The binder covers a largely hydrophobic patch on a bacterial PhnB-like domain-containing protein. Methionines and a phenylalanine from two short helices form much of this surface, a loop between the helices offers backbone groups for hydrogen bonding, and a tryptophan on a nearby strand lies to one side, with acidic residues around the rim.

Target sequence: MENMKTNKIIPCLWFNADGGTISKIVAYYKTIFGNEFSEGAIIPLGETPGGHTEMCEVQIFGQKYSLMSTATAHHPLNDAISFAINCADQNEIDKYWNYFTREGEESQCGWCIDKYGLRWQIIPADMEELMNRPNAFEVMMKQRKIIIEEYFN

Starting binder, a 76-residue minibinder: MKRRRKTRAERRQQIIDFIAFILAEMAGNEGLREPFKKRLAQMTMRELVRLLMGMQPVAQEYFGDRVEEYLERESR

Folding the sequences together gives this model.
């Protein structure tokens, strides 16, 4: 059961949450990741200078994350760390892109920021092959959401 | 006025040149473009594309105007 190499590194992500509660954040990610998402118990960690704080360990595609919430942001998420989702096709790109940008922000070249400030790269798994297409560089540099068909026009 | 069809090597070099441009801008030293290109030329296409994708927020947030100028000049 225990695998010493699996989940040896566990990202810890701090979120600014209303009232310092984490349940809405957990639900937000559970919605988009569905059956690939699981969560453990929500653990209240007490009051801090930034207010109430909670923790929840989750798994997304088998990778563990420690999600932390506090009522007052002291270190907002930024572009220094991002997660890339390797999408099988345009339908999967649209799924993640539309969900994250609905209450978040579009950025350039497949990057976006979700509702809680986490940065994502929503890219086709075979981006290398797309970039071998004529004029692919110019296409990519003009895109926000990656549209695979545009690489073939 | 328009681009002819680029070879595979030219497309790879275009990516290298852009990455080197951004790295030299980050370092504040245009003279570092050529050393960066030399190092980047040793990378695989997969590695170059991953780097290109990963640097987009830095390129756009801090150097957006310079990126726009760069792309205009490269299209000539």

The binder meets this patch mainly with its first and third helices. Every residue discussed with a number above 76 belongs to the target, and all others to the binder. Each mutant is made from, and compared with, the parent, meaning the best design so far. All structures and effects on binding are computed, not measured.

## Mutant 1: M45K/L52K

Both substitutions are in helix 3, where M45 rests on the target's E128 and M131, and L52 on F137 and M140. The predicted status of M45K/L52K is greatly diminished affinity, and the starting design remains the parent. The binder cannot be placed with confidence, so there are no new contacts to read. Burying charge against hydrophobic side chains is a likely cause, though either lysine could be responsible.

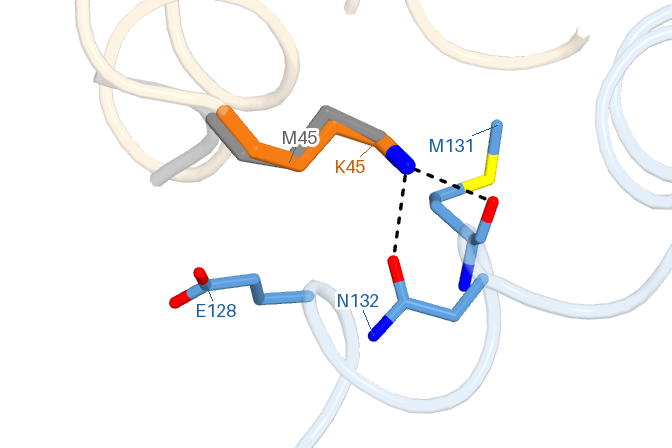
M45K beside target E128, M131 and N132, with the old side chain gray, the new one orange and target residues blue. Dashes in these pictures mark polar contacts in a single prediction; the text counts only contacts that most of the models share.

## Mutant 2: L52V/P57F

L52 lies against the target's F137 and M140, and P57, further along helix 3, against D79 and W111. For this mutant, we'd expect binding on par with the parent's, so neither substitution is kept. V52 reaches only M140, while F57 keeps the proline's partners. Small losses may be offset elsewhere, as binder I15 meets M131 and Y62 hydrogen-bonds to D79.

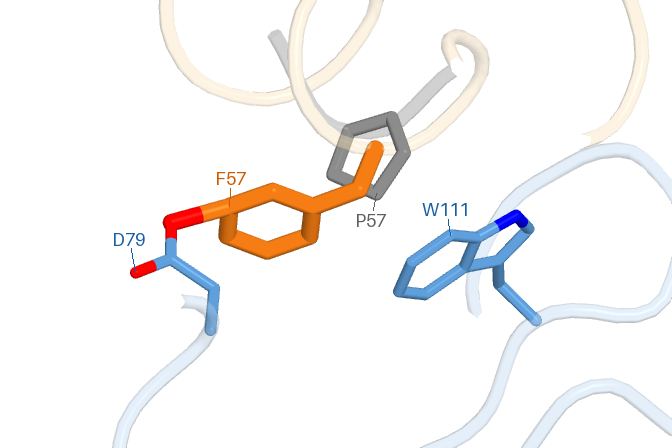
P57F with target D79 and W111.

## Mutant 3: R11S/L52A

In helix 1, R11 hydrogen-bonds to the backbone of target N132 and leans on R133 and P134; L52 touches F137 and M140. Here the prediction is that the mutant binds about the same, and the parent stands. S11 bonds to the R133 backbone instead, and A52 makes no lasting contact. The leucine seems dispensable, unless the serine compensates for its loss.

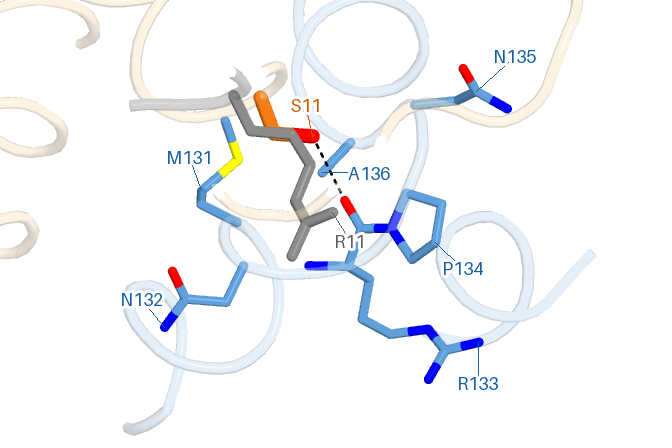
R11S with the target segment from M131 to A136.

## Mutant 4: R11V

This substitution alone removes the arginine's contacts with target N132, R133 and P134. It would seem that R11V leaves predicted affinity higher, and this mutant becomes the parent. V11 only grazes the target loop, while binder I15 settles onto M131. A long, charged side chain may fit awkwardly here, so that removing it lets helix 1 sit better.

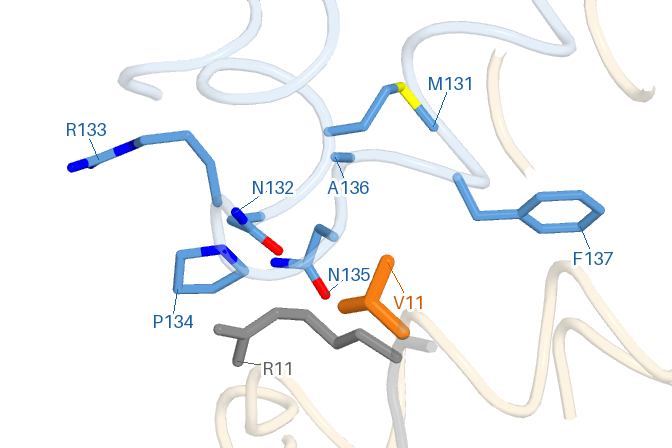
R11V with the target segment from M131 to F137.

## Mutant 5: V11R/Q56M

V11 brushes the target loop, and Q56 in helix 3 contacts C109, M140 and M141. When it comes to V11R/Q56M, modelled binding gets worse, so both are dropped. R11 resumes its old contacts, I15 leaves M131, and M56 keeps C109 and M141 but loses M140. Undoing the previous gain could account for the decline, which leaves the methionine's effect unclear.

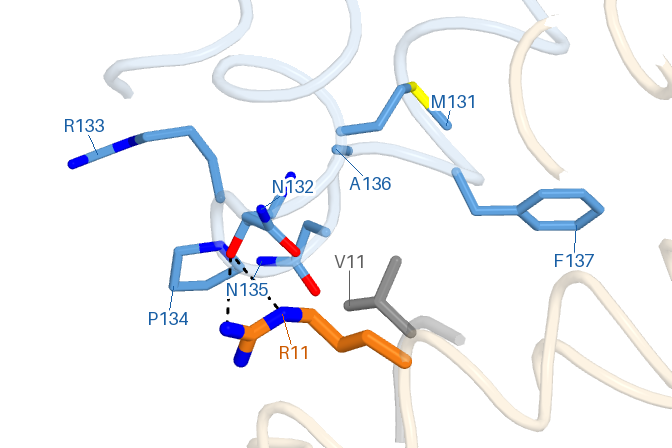
V11R with the target segment from M131 to F137.

## Mutant 6: R5M/G54P

R5, in the binder's opening loop, touches target P134 near the like-charged R133; G54 in helix 3 just skims W111 and Q121. After R5M/G54P, the binder is predicted to hold on far more loosely, and the parent is unchanged. M5 lies on P134 and N135, P54 still barely reaches the target, and binder M45 loses M131. Proline lacks the backbone NH that a helix uses, so it may distort helix 3 here, though R5M is not tested separately.

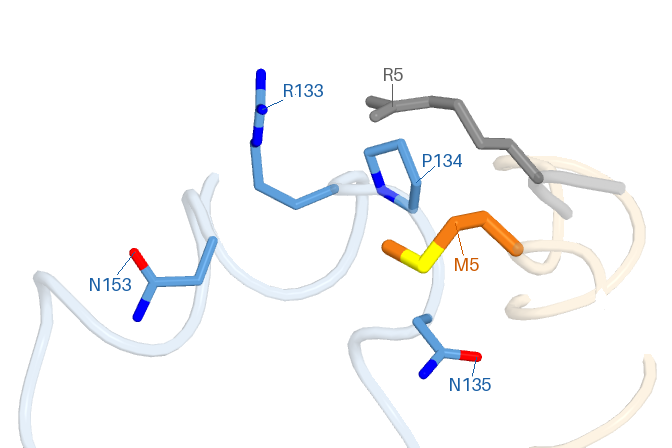
R5M with target R133, P134, N135 and N153.

## Mutant 7: R46V/P57L

In helix 3, R46 lies against the target's E128, and P57 against D79 and W111. Predicted affinity for R46V/P57L is diminished, and neither is carried forward. Both new side chains keep the same partners, so the contacts explain little. Losing a positive charge beside E128 could matter, as could losing the proline's constraint on the backbone.

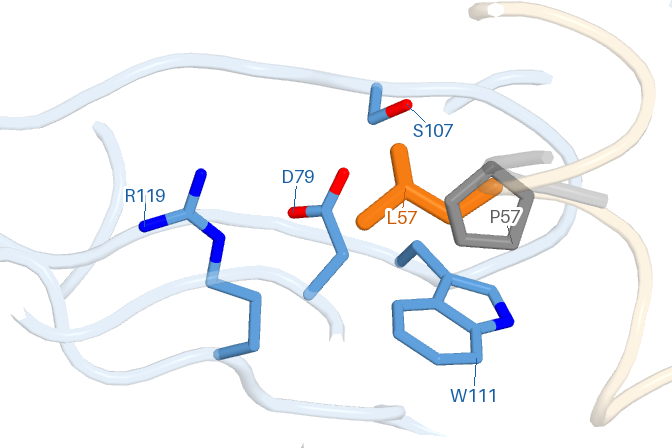
P57L with target D79, S107, W111 and R119.

## Mutant 8: R8Q/Q14H

In helix 1, R8 touches target N132, while Q14 rests on F137 and hydrogen-bonds to E138. We'd expect this mutant to bind more weakly than the parent, which stays in place. Q8 and H14 retain the packing, but the bond to E138 disappears. That loss is a plausible cause, although R8Q may contribute.

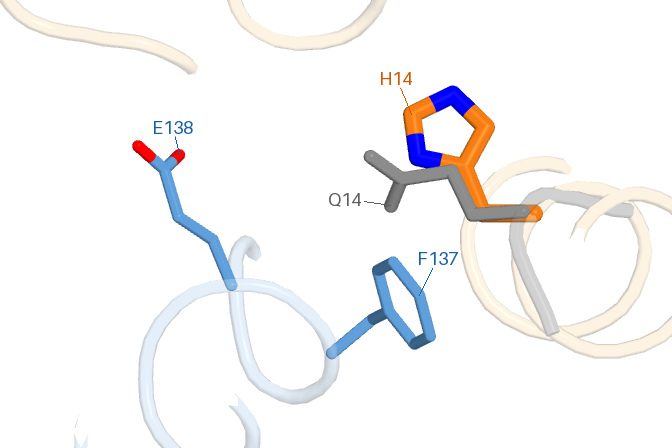
Q14H with target F137 and E138.

## Mutant 9: V11N/M45H

V11 makes only glancing contact with the target loop, and M45 sits on E128 and M131. The computed result is that V11N/M45H binds better, making it the new parent. N11 hydrogen-bonds to the backbone of M131, R133, A136 and F137. H45 preserves the methionine's packing, extends it to N132, and bonds to the backbone of E128 and N132. Both polar side chains appear to satisfy exposed target backbone, but their shares of the gain are unresolved.

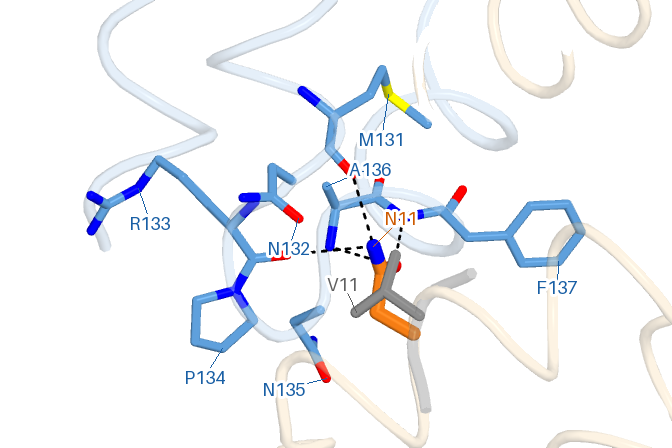
V11N with the target segment from M131 to F137.

## Mutant 10: Q60F

Q60, in helix 3, touches the target's Q108. Q60F would seem to leave predicted affinity where it was, and it is not adopted. F60 keeps Q108 and also reaches M141, while binder R3 forms a salt bridge with E138. These extra contacts apparently add little, perhaps because they lie at the edge of the interface.

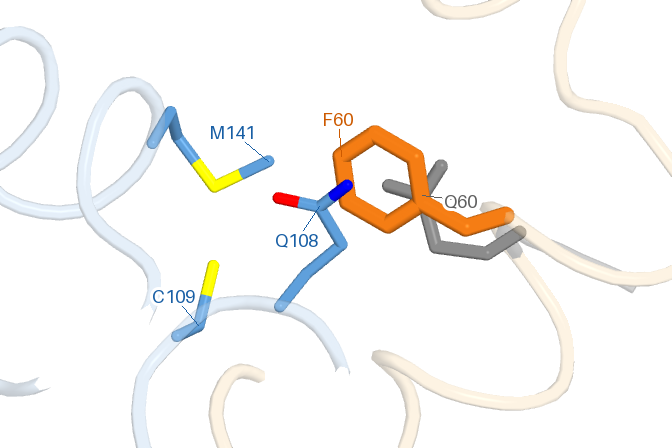
Q60F with target Q108, C109 and M141.

## Mutant 11: P57Y

P57 sits against target D79 and W111. With P57Y, modelled binding gets worse, so the proline stays. Y57 adds contacts with S107 and I113 and a hydrogen bond to R119, but at the far end of the interface binder K6, R8 and N11 lose contacts with N135, P134 and M131, respectively. The tyrosine may shift the whole binder. Size alone is a doubtful explanation, since phenylalanine was tolerated here alongside L52V.

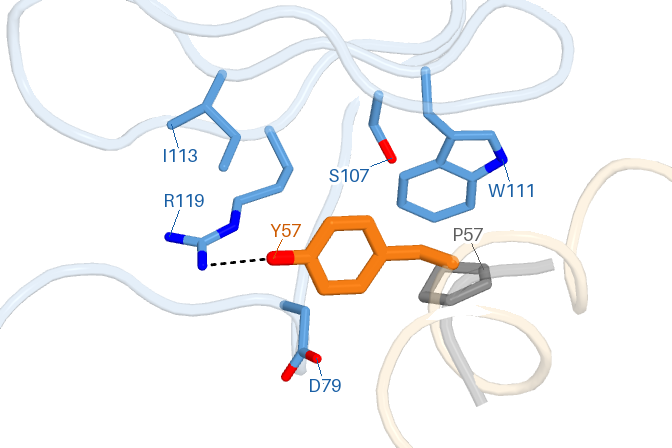
P57Y with target D79, S107, W111, I113 and R119.

## Mutant 12: N11V/Y62E

N11 bonds to the backbone in and around the target loop, whereas Y62 in helix 3 has no persistent target contact. After N11V/Y62E, the binder is expected to hold on about as tightly as before, and the parent is retained. V11 simply touches P134, and E62 stays clear of the target. Giving up the asparagine's bonds at no evident cost hints that H45 supplied much of the earlier gain, though Y62E clouds the comparison.

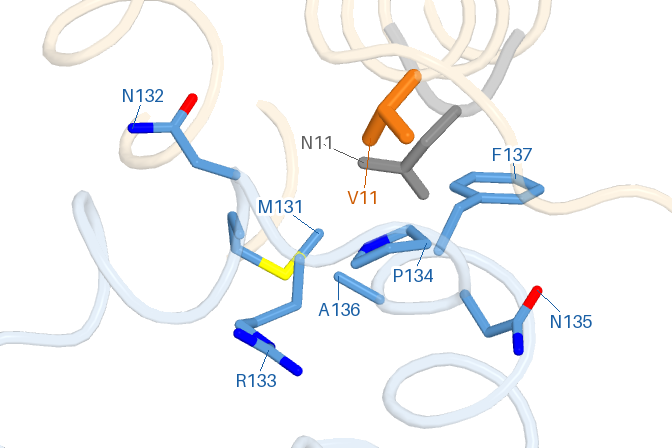
N11V with the target segment from M131 to F137.

## Mutant 13: N11Q/Q60L

N11 bonds to the backbone of target M131, R133, A136 and F137, and Q60 touches Q108. Predicted affinity is sharply diminished, and both substitutions are discarded. Q11 keeps the bonds to M131 and R133 only, while L60 still meets Q108. Since valine manages without any of these bonds, glutamine's extra length is a likelier problem than the lost bonding. A role for L60 cannot be excluded.

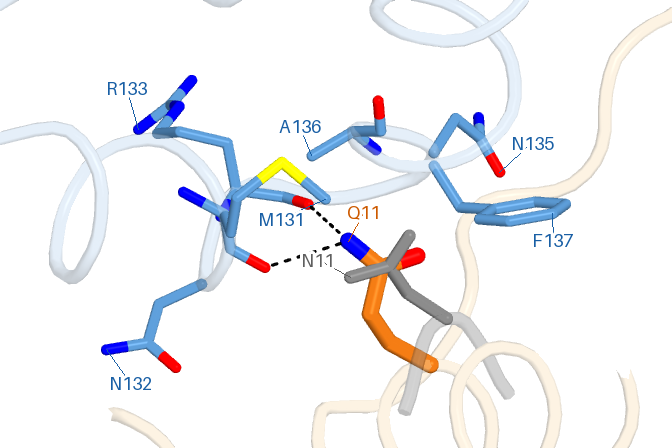
N11Q with target M131, N132, R133, N135, A136 and F137.

## Mutant 14: R8M/H45R

R8 now rests on target P134, and H45 nestles against E128, M131 and N132. For R8M/H45R, we'd expect much weaker binding, so the parent stands. M8 moves to N132. R45 hydrogen-bonds to N132 and the M131 backbone but no longer packs against E128 or M131, and binder N11 loses some of its bonds. Together with the lysine mutant, this suggests that long, positive side chains suit position 45 poorly, though neither is tested alone.

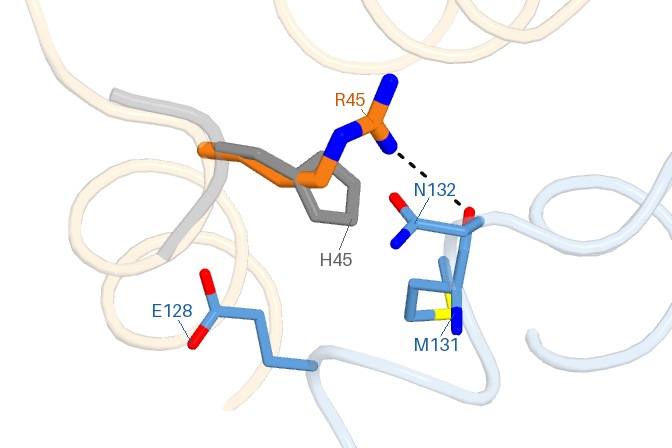
H45R with target E128, M131 and N132.

## Mutant 15: Q56P/Q60F

Q56 contacts target C109 and M141, and Q60, a helical turn later, contacts Q108. The prediction is that Q56P/Q60F binds better, and it becomes the parent. P56 lies against C109 and W111, F60 stays on Q108, and binder M53 gains a backbone hydrogen bond to Q121. Q60F alone was neutral, which points to the proline, by itself or together with F60. Next to P57, where regular helical bonding is already interrupted, it may fix a useful backbone shape.

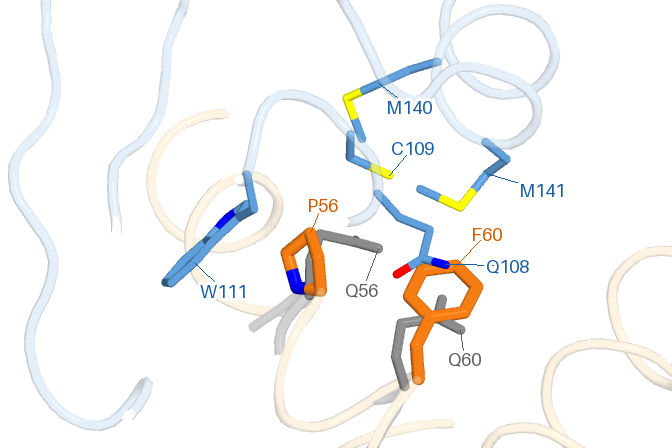
Q56P and Q60F with target Q108, C109, W111, M140 and M141.

## Mutant 16: F18L

F18 in helix 1 lies against the target's F137 and M141. F18L appears to leave predicted affinity far lower, so the phenylalanine is kept. L18 touches the same partners, but binder K6, R8 and N11 lose contacts with N135, P134 and A136, respectively. The broad aromatic ring probably fills this spot and positions helix 1 in a way leucine cannot.

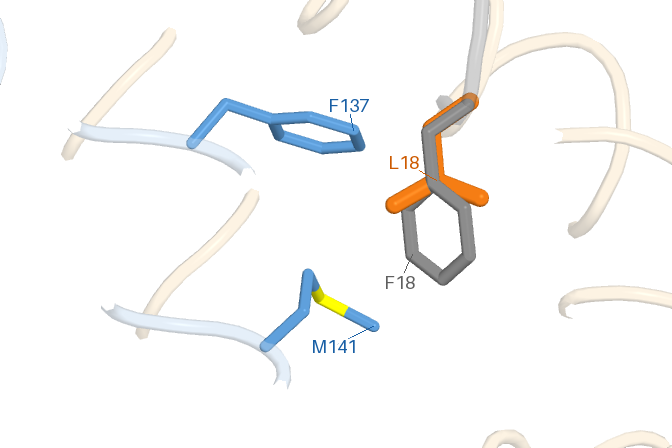
F18L with target F137 and M141.

## What the target asks of a binder

The best design is mutant 15, which carries R11N/M45H/Q56P/Q60F relative to the start. It is predicted to bind far better than the starting design, with a confidently modelled interface.

Final sequence: MKRRRKTRAENRQQIIDFIAFILAEMAGNEGLREPFKKRLAQMTHRELVRLLMGMPPVAFEYFGDRVEEYLERESR

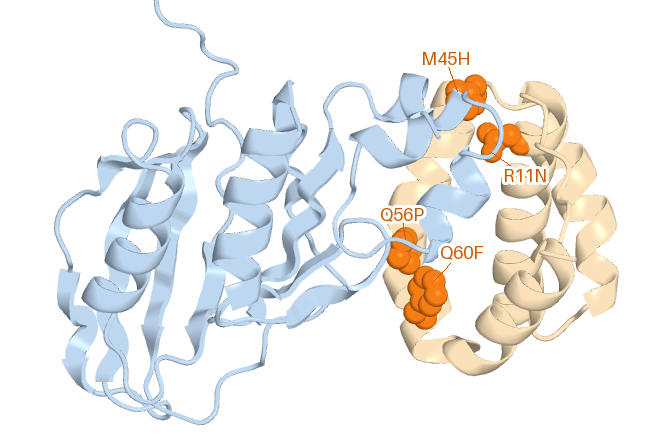
The final complex, with the target pale blue, the binder pale orange and the side chains that differ from the start as orange spheres.

The predictions favor hydrophobic cover for the target's M131, F137, M140 and M141, supplied by binder I15, F18, V49, L52, M53 and L71. The clearest requirement is the aromatic ring at 18, whereas position 52 seems to tolerate smaller nonpolar residues. Beside the target loop, they favor a compact asparagine or valine at 11, and a histidine at 45 that can both pack and hydrogen-bond to backbone. Near C109 and W111, they favor prolines at 56 and 57, accompanied here by phenylalanine at 60. On less direct evidence, Q14 is worth keeping beside E138, and R46 beside E128.

The predictions argue against leucine at 18, tyrosine at 57 and arginine at 11. More tentatively, because these come paired with other substitutions, they disfavor glutamine at 11, lysine or arginine at 45, lysine at 52 and proline at 54. Throughout, they appear to reward side chains that fit without displacing their neighbors more than those that merely add contacts.